Target, a HicB-like antitoxin domain-containing protein from Pseudomonadota: MANYIALIHKDADSDYGVSFPDFPGCVSAGPTLDEARAGAEEALALHMEGMLEDGEPIPEPTLLEDVMAVADNRDGVAVLVKAPALDQRSIRVNVTFPEDVLKQIDQFAQQSGYTRSGFLAVAAKHEIEREEKRKARG

Starting nanobody, numbered sequentially along its chain: EVQLVESGGGVVQPGGSLRLSCVASRITYRLNTVAWYRQTPGNQRDWLATIARNGYAQYADSVKGRFTVSRDNAKNTVYLQMNSLRPEDTALYYCRDKYHHYWGQGTLVTVSS

Co-folded model of the target and the binder:
């Protein structure tokens, strides 16, 4: 697992804000430090999931000295936030479906709260598990 | 099903201004952390700005000082105020919520004389 630097910000009259220099646009906020930090872990995981679904490479962590060399970053307090294991990351692939099948996939995924790729991954995993159990019986 | 819907795009002269809006397709879905992106044909989407539910905001260097992200939680709406627009700001603009990774249709901004 990789750790990424997050920057925690707070003005006198504000909640806590958290940003990630390695992940522009990945932010969290909370009324307490603990909530903002816990929210930052969730935000990083969700942001990385979205990048993988979009086929974007995950950047390597930037060293503390390089992060702090940027003046705007010195307004924050640096902490380490643990990222999800990358060996289970999503990989983008190109696949072809008949149009009517793809519409059915998208309709069911949306109804169930999945992305297209999320639904396909779950369905494929279930079918693989079913086939493995059938072979084990004989 | 929840989709984010972008609006407010149009044609504007260089130096002009536009305000984009981002809303959820379902009244019961409360926007959380919302990010704005833009995309030109053949390129990856560029991140522009993000605003958390409490108003904490971050901006890409390319738009600092010209763009302002804001929100009205009573109206469940996030805005992108774009000032001092340049031809290179011409793009399809998208919003995206932390918990929904879908891309909407976007709203087109064209900056030309």
């Amino acid at each position: 697992m990789a750790n990424y630097i997050a920057l925690i910000h707070k003005d006198a009259d504000s909640d806590y804000g958290v940003s990630f220099p390695d992940f522009p646009g990945c932010v969290s906020a909370g009324p307490t430090l603990d909530e903002a930090r816990a929210g930052a872990e969730e935000a990083l995981a969700l942001h990385m999931e979205g990048m993988l679904e979009d086929g974007e490479p995950i950047p390597e962590p930037t060293l503390l000295e390089d992060v702090m060399a940027v003046a705007d970053n010195r307004d924050g307090v640096a902490v380490l936030v643990k990222a999800p294991a990358l060996d289970q990351r999503s990989i983008r692939v190109n696949v072809t479906f008949p149009e009517d099948v793809l519409k059915q996939i998208d309709q069911f995924a949306q109804q169930s709260g999945y992305t297209r790729s999320g639904f396909l991954a779950v369905a494929a995993k279930h079918e693989i598990e079913r086939e493995e159990k059938r072979k084990a019986r004989g | 099903e929840v989709q984010l819907v972008e609006s407010g795009g149009g044609v504007v002269q260089p130096g002009g201004s536009l305000r984009l809006s981002c809303v959820a397709s379902r009244i019961t879905y409360r926007l959380n952390t919302v990010a704005w992106y833009r995309q030109t044909p053949g390129n990856q989407r560029d991140w522009l700005a993000t605003i958390a539910r409490n108003g904490y905001a971050q901006y890409a260097d390319s738009v600092k000082g010209r763009f302002t992200v804001s929100r009205d939680n009573a109206k469940n709406t996030v805005y992108l105020q774009m000032n001092s627009l340049r031809p290179e700001d011409t793009a399809l603009y998208y919003c995206r919520d932390k918990y929904h990774h879908y891309w909407g249709q976007g709203t087109l901004v064209t900056v030309s004389s």

The site on the target combined strand residues (G17, V18, V27 to A29), nearby loops (including D15, P24 and G25) and a partly acidic helical face running from E42 to D54. At the start, the binder's CDR2 lay against the strands and loops, and its CDR3 against the helical face. Binder framework residue W47 rested on target P24 and G25. Nothing was tested at the bench: all structures and binding effects here came from computation.

Trial 1 made the substitution Y56R in CDR2, where the tyrosine had packed against target H9, G17 and V27. The change was predicted to impair binding severely. The variant had no reliable pose, so its contacts could not be read. A flexible, charged arginine was probably a poor replacement for a flat ring on this largely uncharged patch.

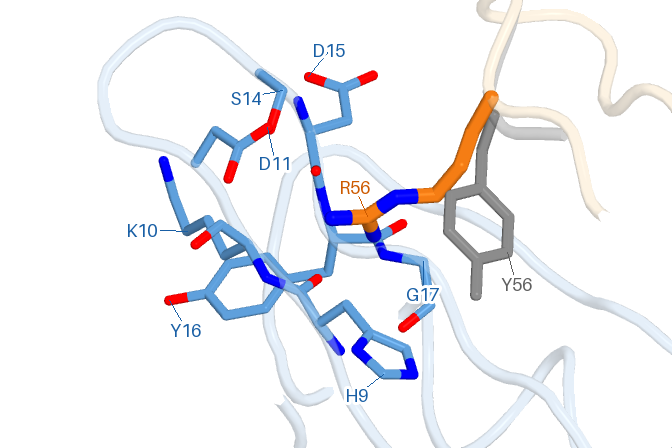
Y56R near target H9, D15 and G17, with the old side chain in gray, the new one in orange and target residues in blue. Here and below, any dashes link polar atoms that lie close in one sampled model; some don't hold up in repeat predictions, and the text doesn't count them.

Trial 2 tested T50S. Binder T50, in CDR2, had hydrogen-bonded to the backbone of target G25 and packed on G25 and V27. Computed binding went down, and the binder could not be placed with confidence. Serine keeps the hydroxyl but lacks the methyl group, which suggested that threonine's shape mattered along with its hydrogen bond.

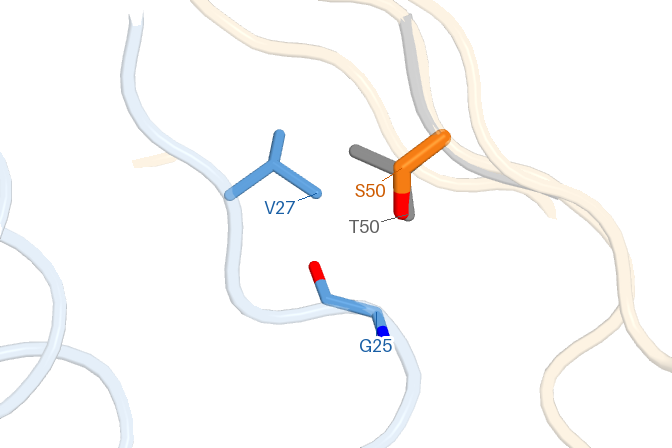
T50S beside target G25 and V27.

Trial 3 moved to CDR1 with R30N, at a position that had no steady contact with the target. The substitution was predicted to be neutral. The asparagine only grazed target Q110, as fitted a position outside the main interface, and it was not kept.

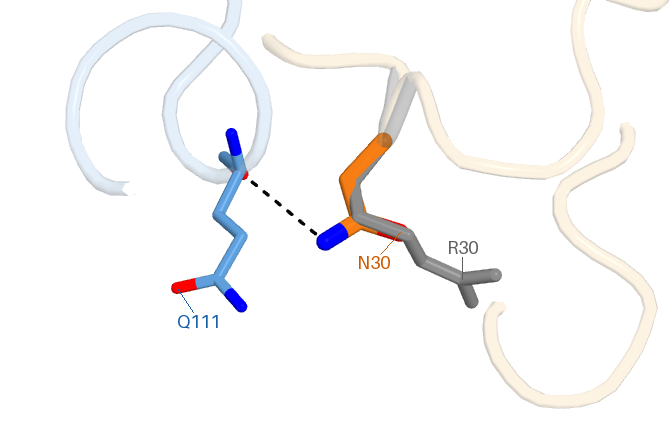
R30N with target Q111.

In trial 4, Y56G removed the binder ring that lay on target H9, G17 and V27. Computed binding fell steeply, and no dependable pose emerged. Glycine offers no side chain to pack and also loosens the backbone. Since arginine had fared as badly, the likely need was for the ring itself, and not simply for a large residue.

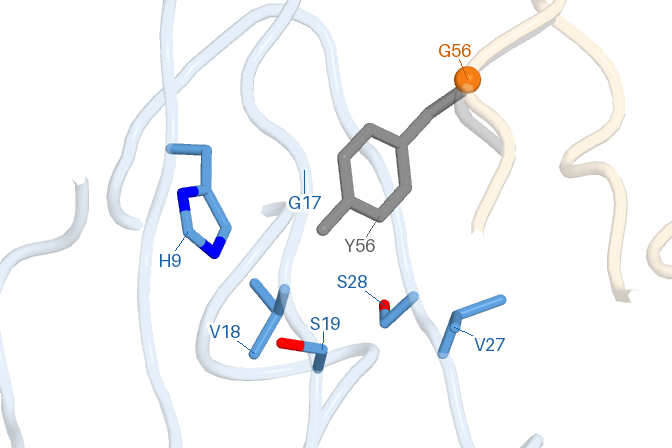
Y56G near target H9, G17 and V27.

Trial 5 combined T50S with Y99E. Binder T50 had touched target G25 and V27, while Y99 in CDR3 had hydrogen-bonded to target E42 and packed on E42 and L46. The pair was predicted to be deleterious, and its pose was uncertain. A glutamate might be repelled by E42, but T50S alone had already lowered computed binding, so the share due to Y99E was unclear.

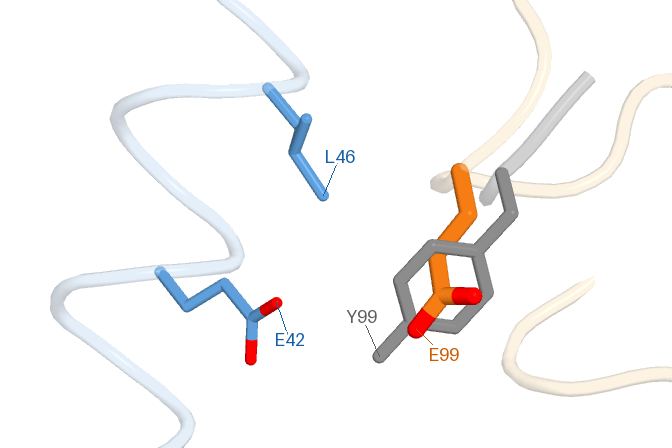
Y99E with target E42 and L46.

Trial 6 paired Y99P and Y102W in CDR3. Y99 had lain against target E42 and L46, whereas Y102 had no consistent target contact. Together they were predicted to impair binding, and no trustworthy pose was found. Proline removes the aromatic ring and constrains the loop, a plausible cause, although an effect of the tryptophan could not be excluded.

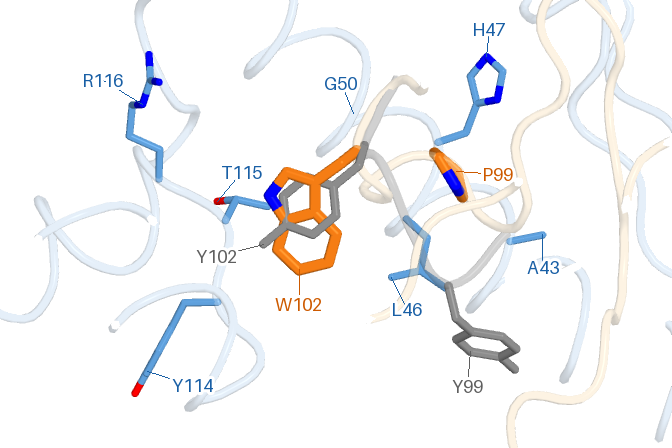
Y99P and Y102W near target A43, L46, H47 and G50.

Trial 7 changed two adjacent CDR3 histidines with H100Y and H101N. H100 had made no steady contact; H101 had hydrogen-bonded to the backbone of target L46 and packed on L46, E49 and G50. Computed binding went up, and this design became the running best. The pose shifted, with N101 keeping the backbone bond and Y100 brushing target T115. Binder K98 gained a hydrogen bond to target H47 but left A43 and L46, and binder W103 lost its bond to target D54. The loop may have settled better against the helix, though the contacts did not clearly explain the gain or assign it to either substitution.

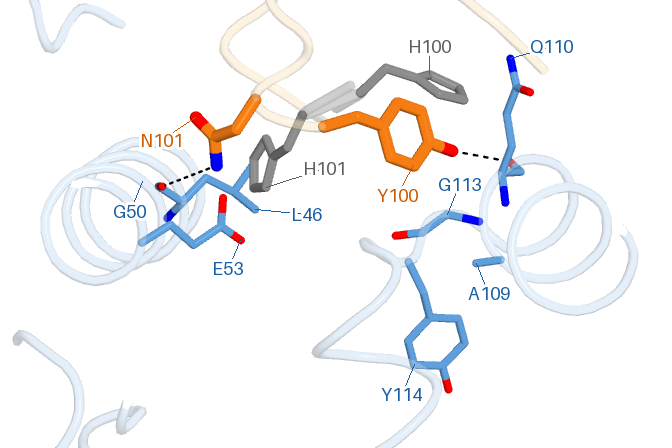
H100Y and H101N with target L46, G50, E53 and Y114.

Trial 8 introduced Q58F into that design. The CDR2 glutamine had hydrogen-bonded to the backbone of target G25 and packed on V27. The substitution was predicted to be strongly deleterious, and it left the pose unresolved. Phenylalanine cannot replace that hydrogen bond, and its ring may not have fitted with CDR2 seated as it then was.

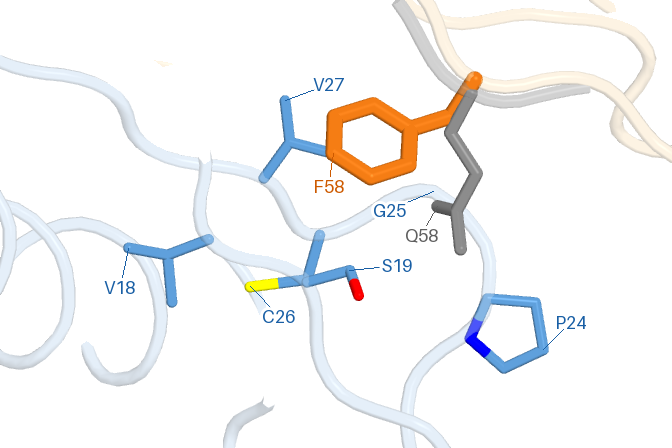
Q58F near target P24, G25 and V27.

Trial 9 tested R96W together with Y100L. Binder R96 had formed a salt bridge with target D54, and Y100 had lightly touched target T115. Computed binding dropped sharply, with no credible placement of the binder. Trading a charge pair for a bulky tryptophan could account for this, but so could losing the ring at position 100.

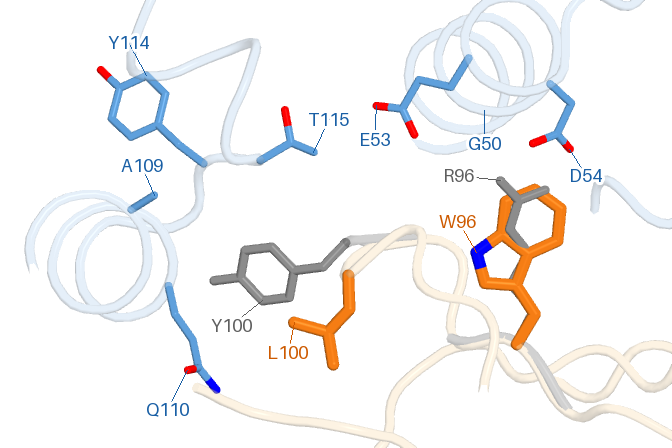
R96W and Y100L with target E53, D54 and T115.

Trial 10 made A52L in CDR2, where the small alanine had only just reached target V27 and A29. It was predicted to improve binding and was carried into the running best. The leucine packed on V27, S28 and A29, probably filling space that alanine had left over the strand. The pose shifted again. Binder Y56 reached target A29, Q58 moved its backbone bond from target G25 to V18, and K98 gained one to G25. Binder T50 stopped packing on G25, and N101 gave up its bond to target L46.

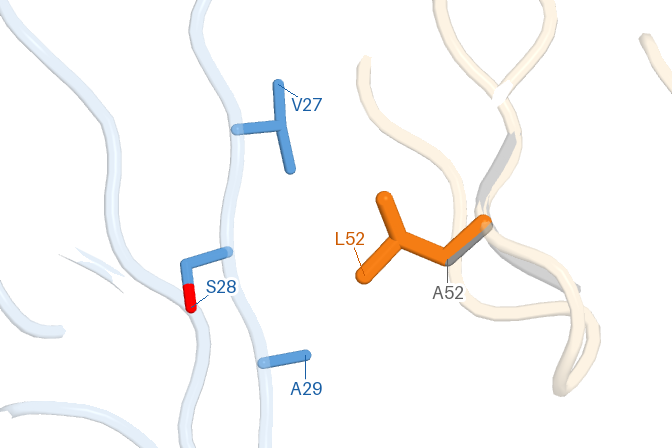
A52L against target V27, S28 and A29.

Trial 11 combined T50N and N101L. Binder T50 had retained its bond to the backbone of target G25 and its packing on V27. N101, in the shifted pose, had packed on target G50 and hydrogen-bonded to E53 and D54. A large loss of binding was predicted, and the pose was too uncertain to interpret. Asparagine lacks threonine's branched shape, and leucine cannot hydrogen-bond to acidic side chains; either or both may have been responsible.

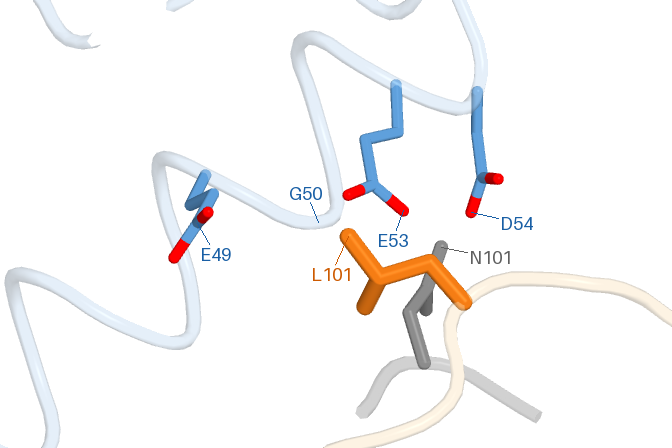
N101L beside target G50, E53 and D54.

Trial 12 tested Y100T alone. By then the binder tyrosine had come to pack on target T115 and R116, beyond the main site. The substitution was predicted to impair binding greatly, and no reliable pose remained. Threonine was probably too short to make that contact, or less able than a ring to support the shape of CDR3.

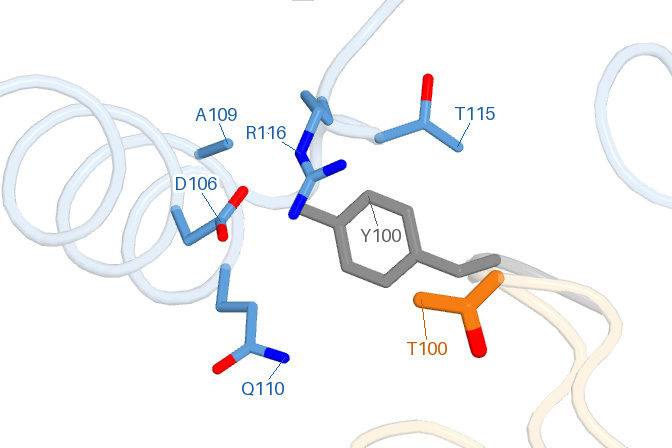
Y100T near target Q110, T115 and R116.

Trial 13 tried Q58F again, now with L52 present. The glutamine had bonded to the backbone of target V18 and packed on V27. Computed binding stayed about level, and the running best was unchanged. F58 packed on target G17, V27 and S28, while binder Y56 left G17 and V27 and bonded to the backbone of target D15. One ring seemed to take over from the other, with little net gain. The contrast with trial 8 suggested that the pose adopted with L52 could accommodate phenylalanine.

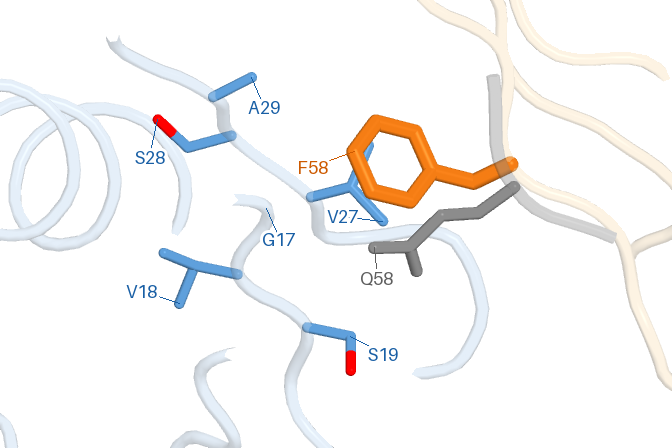
Q58F with target G17, V27 and S28.

Trial 14 coupled Q58F with Y99G. Binder Q58 had contacted target V18 and V27. Y99 had packed on target L46, G113, Y114 and T115 and bonded to the backbone of G113. This combination was predicted to be highly deleterious and gave no convincing pose. Because Q58F alone had been neutral in the same design, Y99G was the likely cause, through lost packing and a more flexible loop.

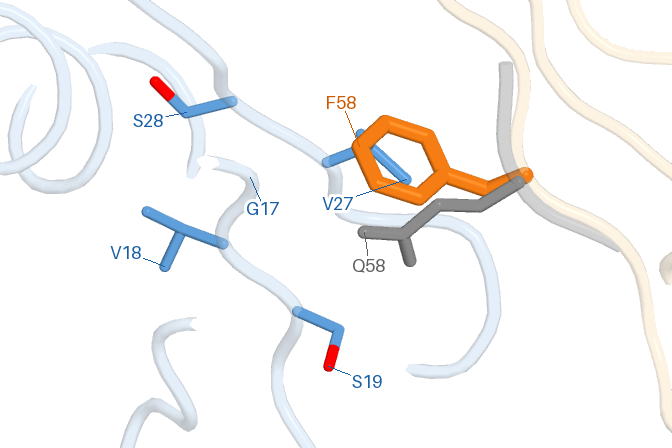
Q58F near target G17, V18 and V27.

Trial 15 restored the original histidine with N101H. The binder asparagine had sat on target G50 and hydrogen-bonded to E53 and D54. Computed binding declined. H101 packed on E49 and G50 and bonded to E53, but not to D54. Binder K98 regained target L46 while losing its contacts with G25 and H47. The smaller amide apparently suited this part of the helix better, which hinted that H101N had contributed in trial 7.

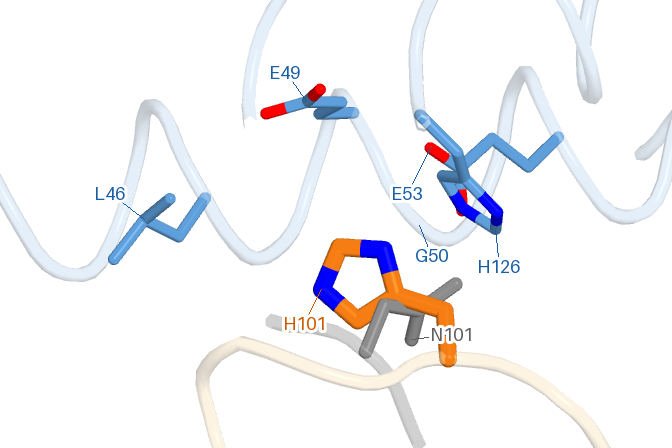
N101H with target E49, G50 and E53.

Trial 16 joined Q58F to K98R. Binder Q58 had touched target V18 and V27, while K98 in CDR3 had hydrogen-bonded to the backbone of target G25 and to H47, on which it also packed. The pair was predicted to improve binding and became the running best. F58 covered target G17, V27, S28 and A29, and binder Y56 again traded G17 and V27 for the D15 backbone. R98 bonded to the backbone of V27 and packed on A43 and L46, so its longer side chain appeared to bridge strand and helix. The neutral result for Q58F alone pointed to K98R as the source of the gain, although it may have needed F58.

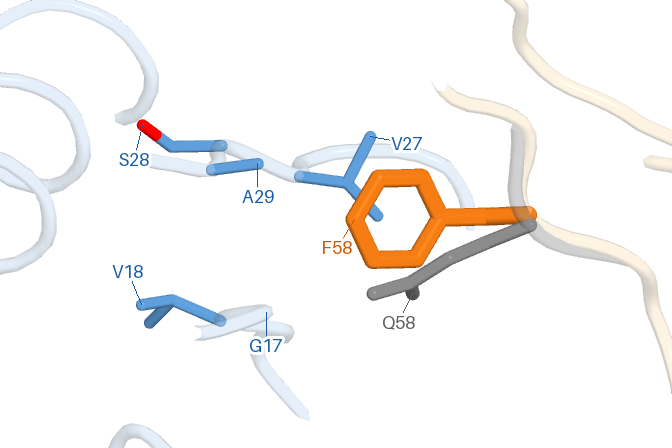
Q58F against target G17, V27, S28 and A29.

The best design overall carried A52L, Q58F, K98R, H100Y and H101N. It had a confidently modelled interface and was predicted to bind far better than the starting nanobody.

Its sequence: EVQLVESGGGVVQPGGSLRLSCVASRITYRLNTVAWYRQTPGNQRDWLATILRNGYAFYADSVKGRFTVSRDNAKNTVYLQMNSLRPEDTALYYCRDRYYNYWGQGTLVTVSS

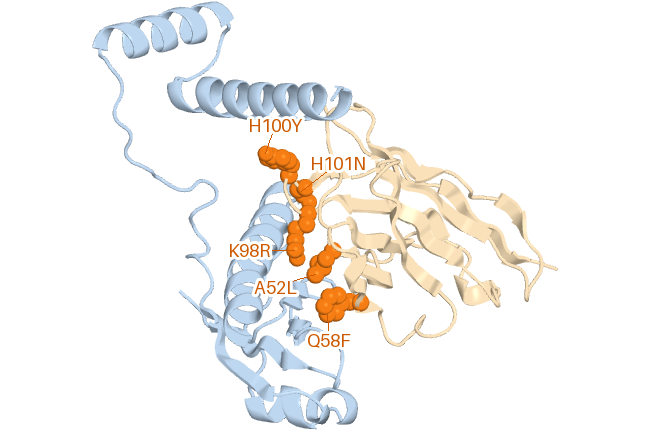
The final complex, with the target in pale blue, the binder in pale orange and the side chains that differ from the start as orange spheres.

The predictions favored a binder that covered the target's strands with nonpolar side chains and hydrogen-bonded to nearby backbone. That meant leucine at binder position 52 over target S28 and A29, tyrosine at 56 by D15 and A29, and threonine at 50 on G25 and V27. W47 stayed on target P24 and G25, but was never varied. Phenylalanine at 58 was tolerated only with L52 present, and was part of a predicted gain only alongside R98.

On the helical side, the predictions favored arginine at binder position 98, reaching target V27, A43 and L46, and tyrosine at 99 on L46. Position 101 called for a small polar amide next to target G50 and D54. Tyrosine was also preferred at 100, although it had no steady contact in the final pose. The predictions argued against removing the rings at 56, 99 or 100, replacing T50, or putting histidine back at 101. Leucine at 101 and tryptophan at 96 also looked unfavorable, though each was tested only in combination.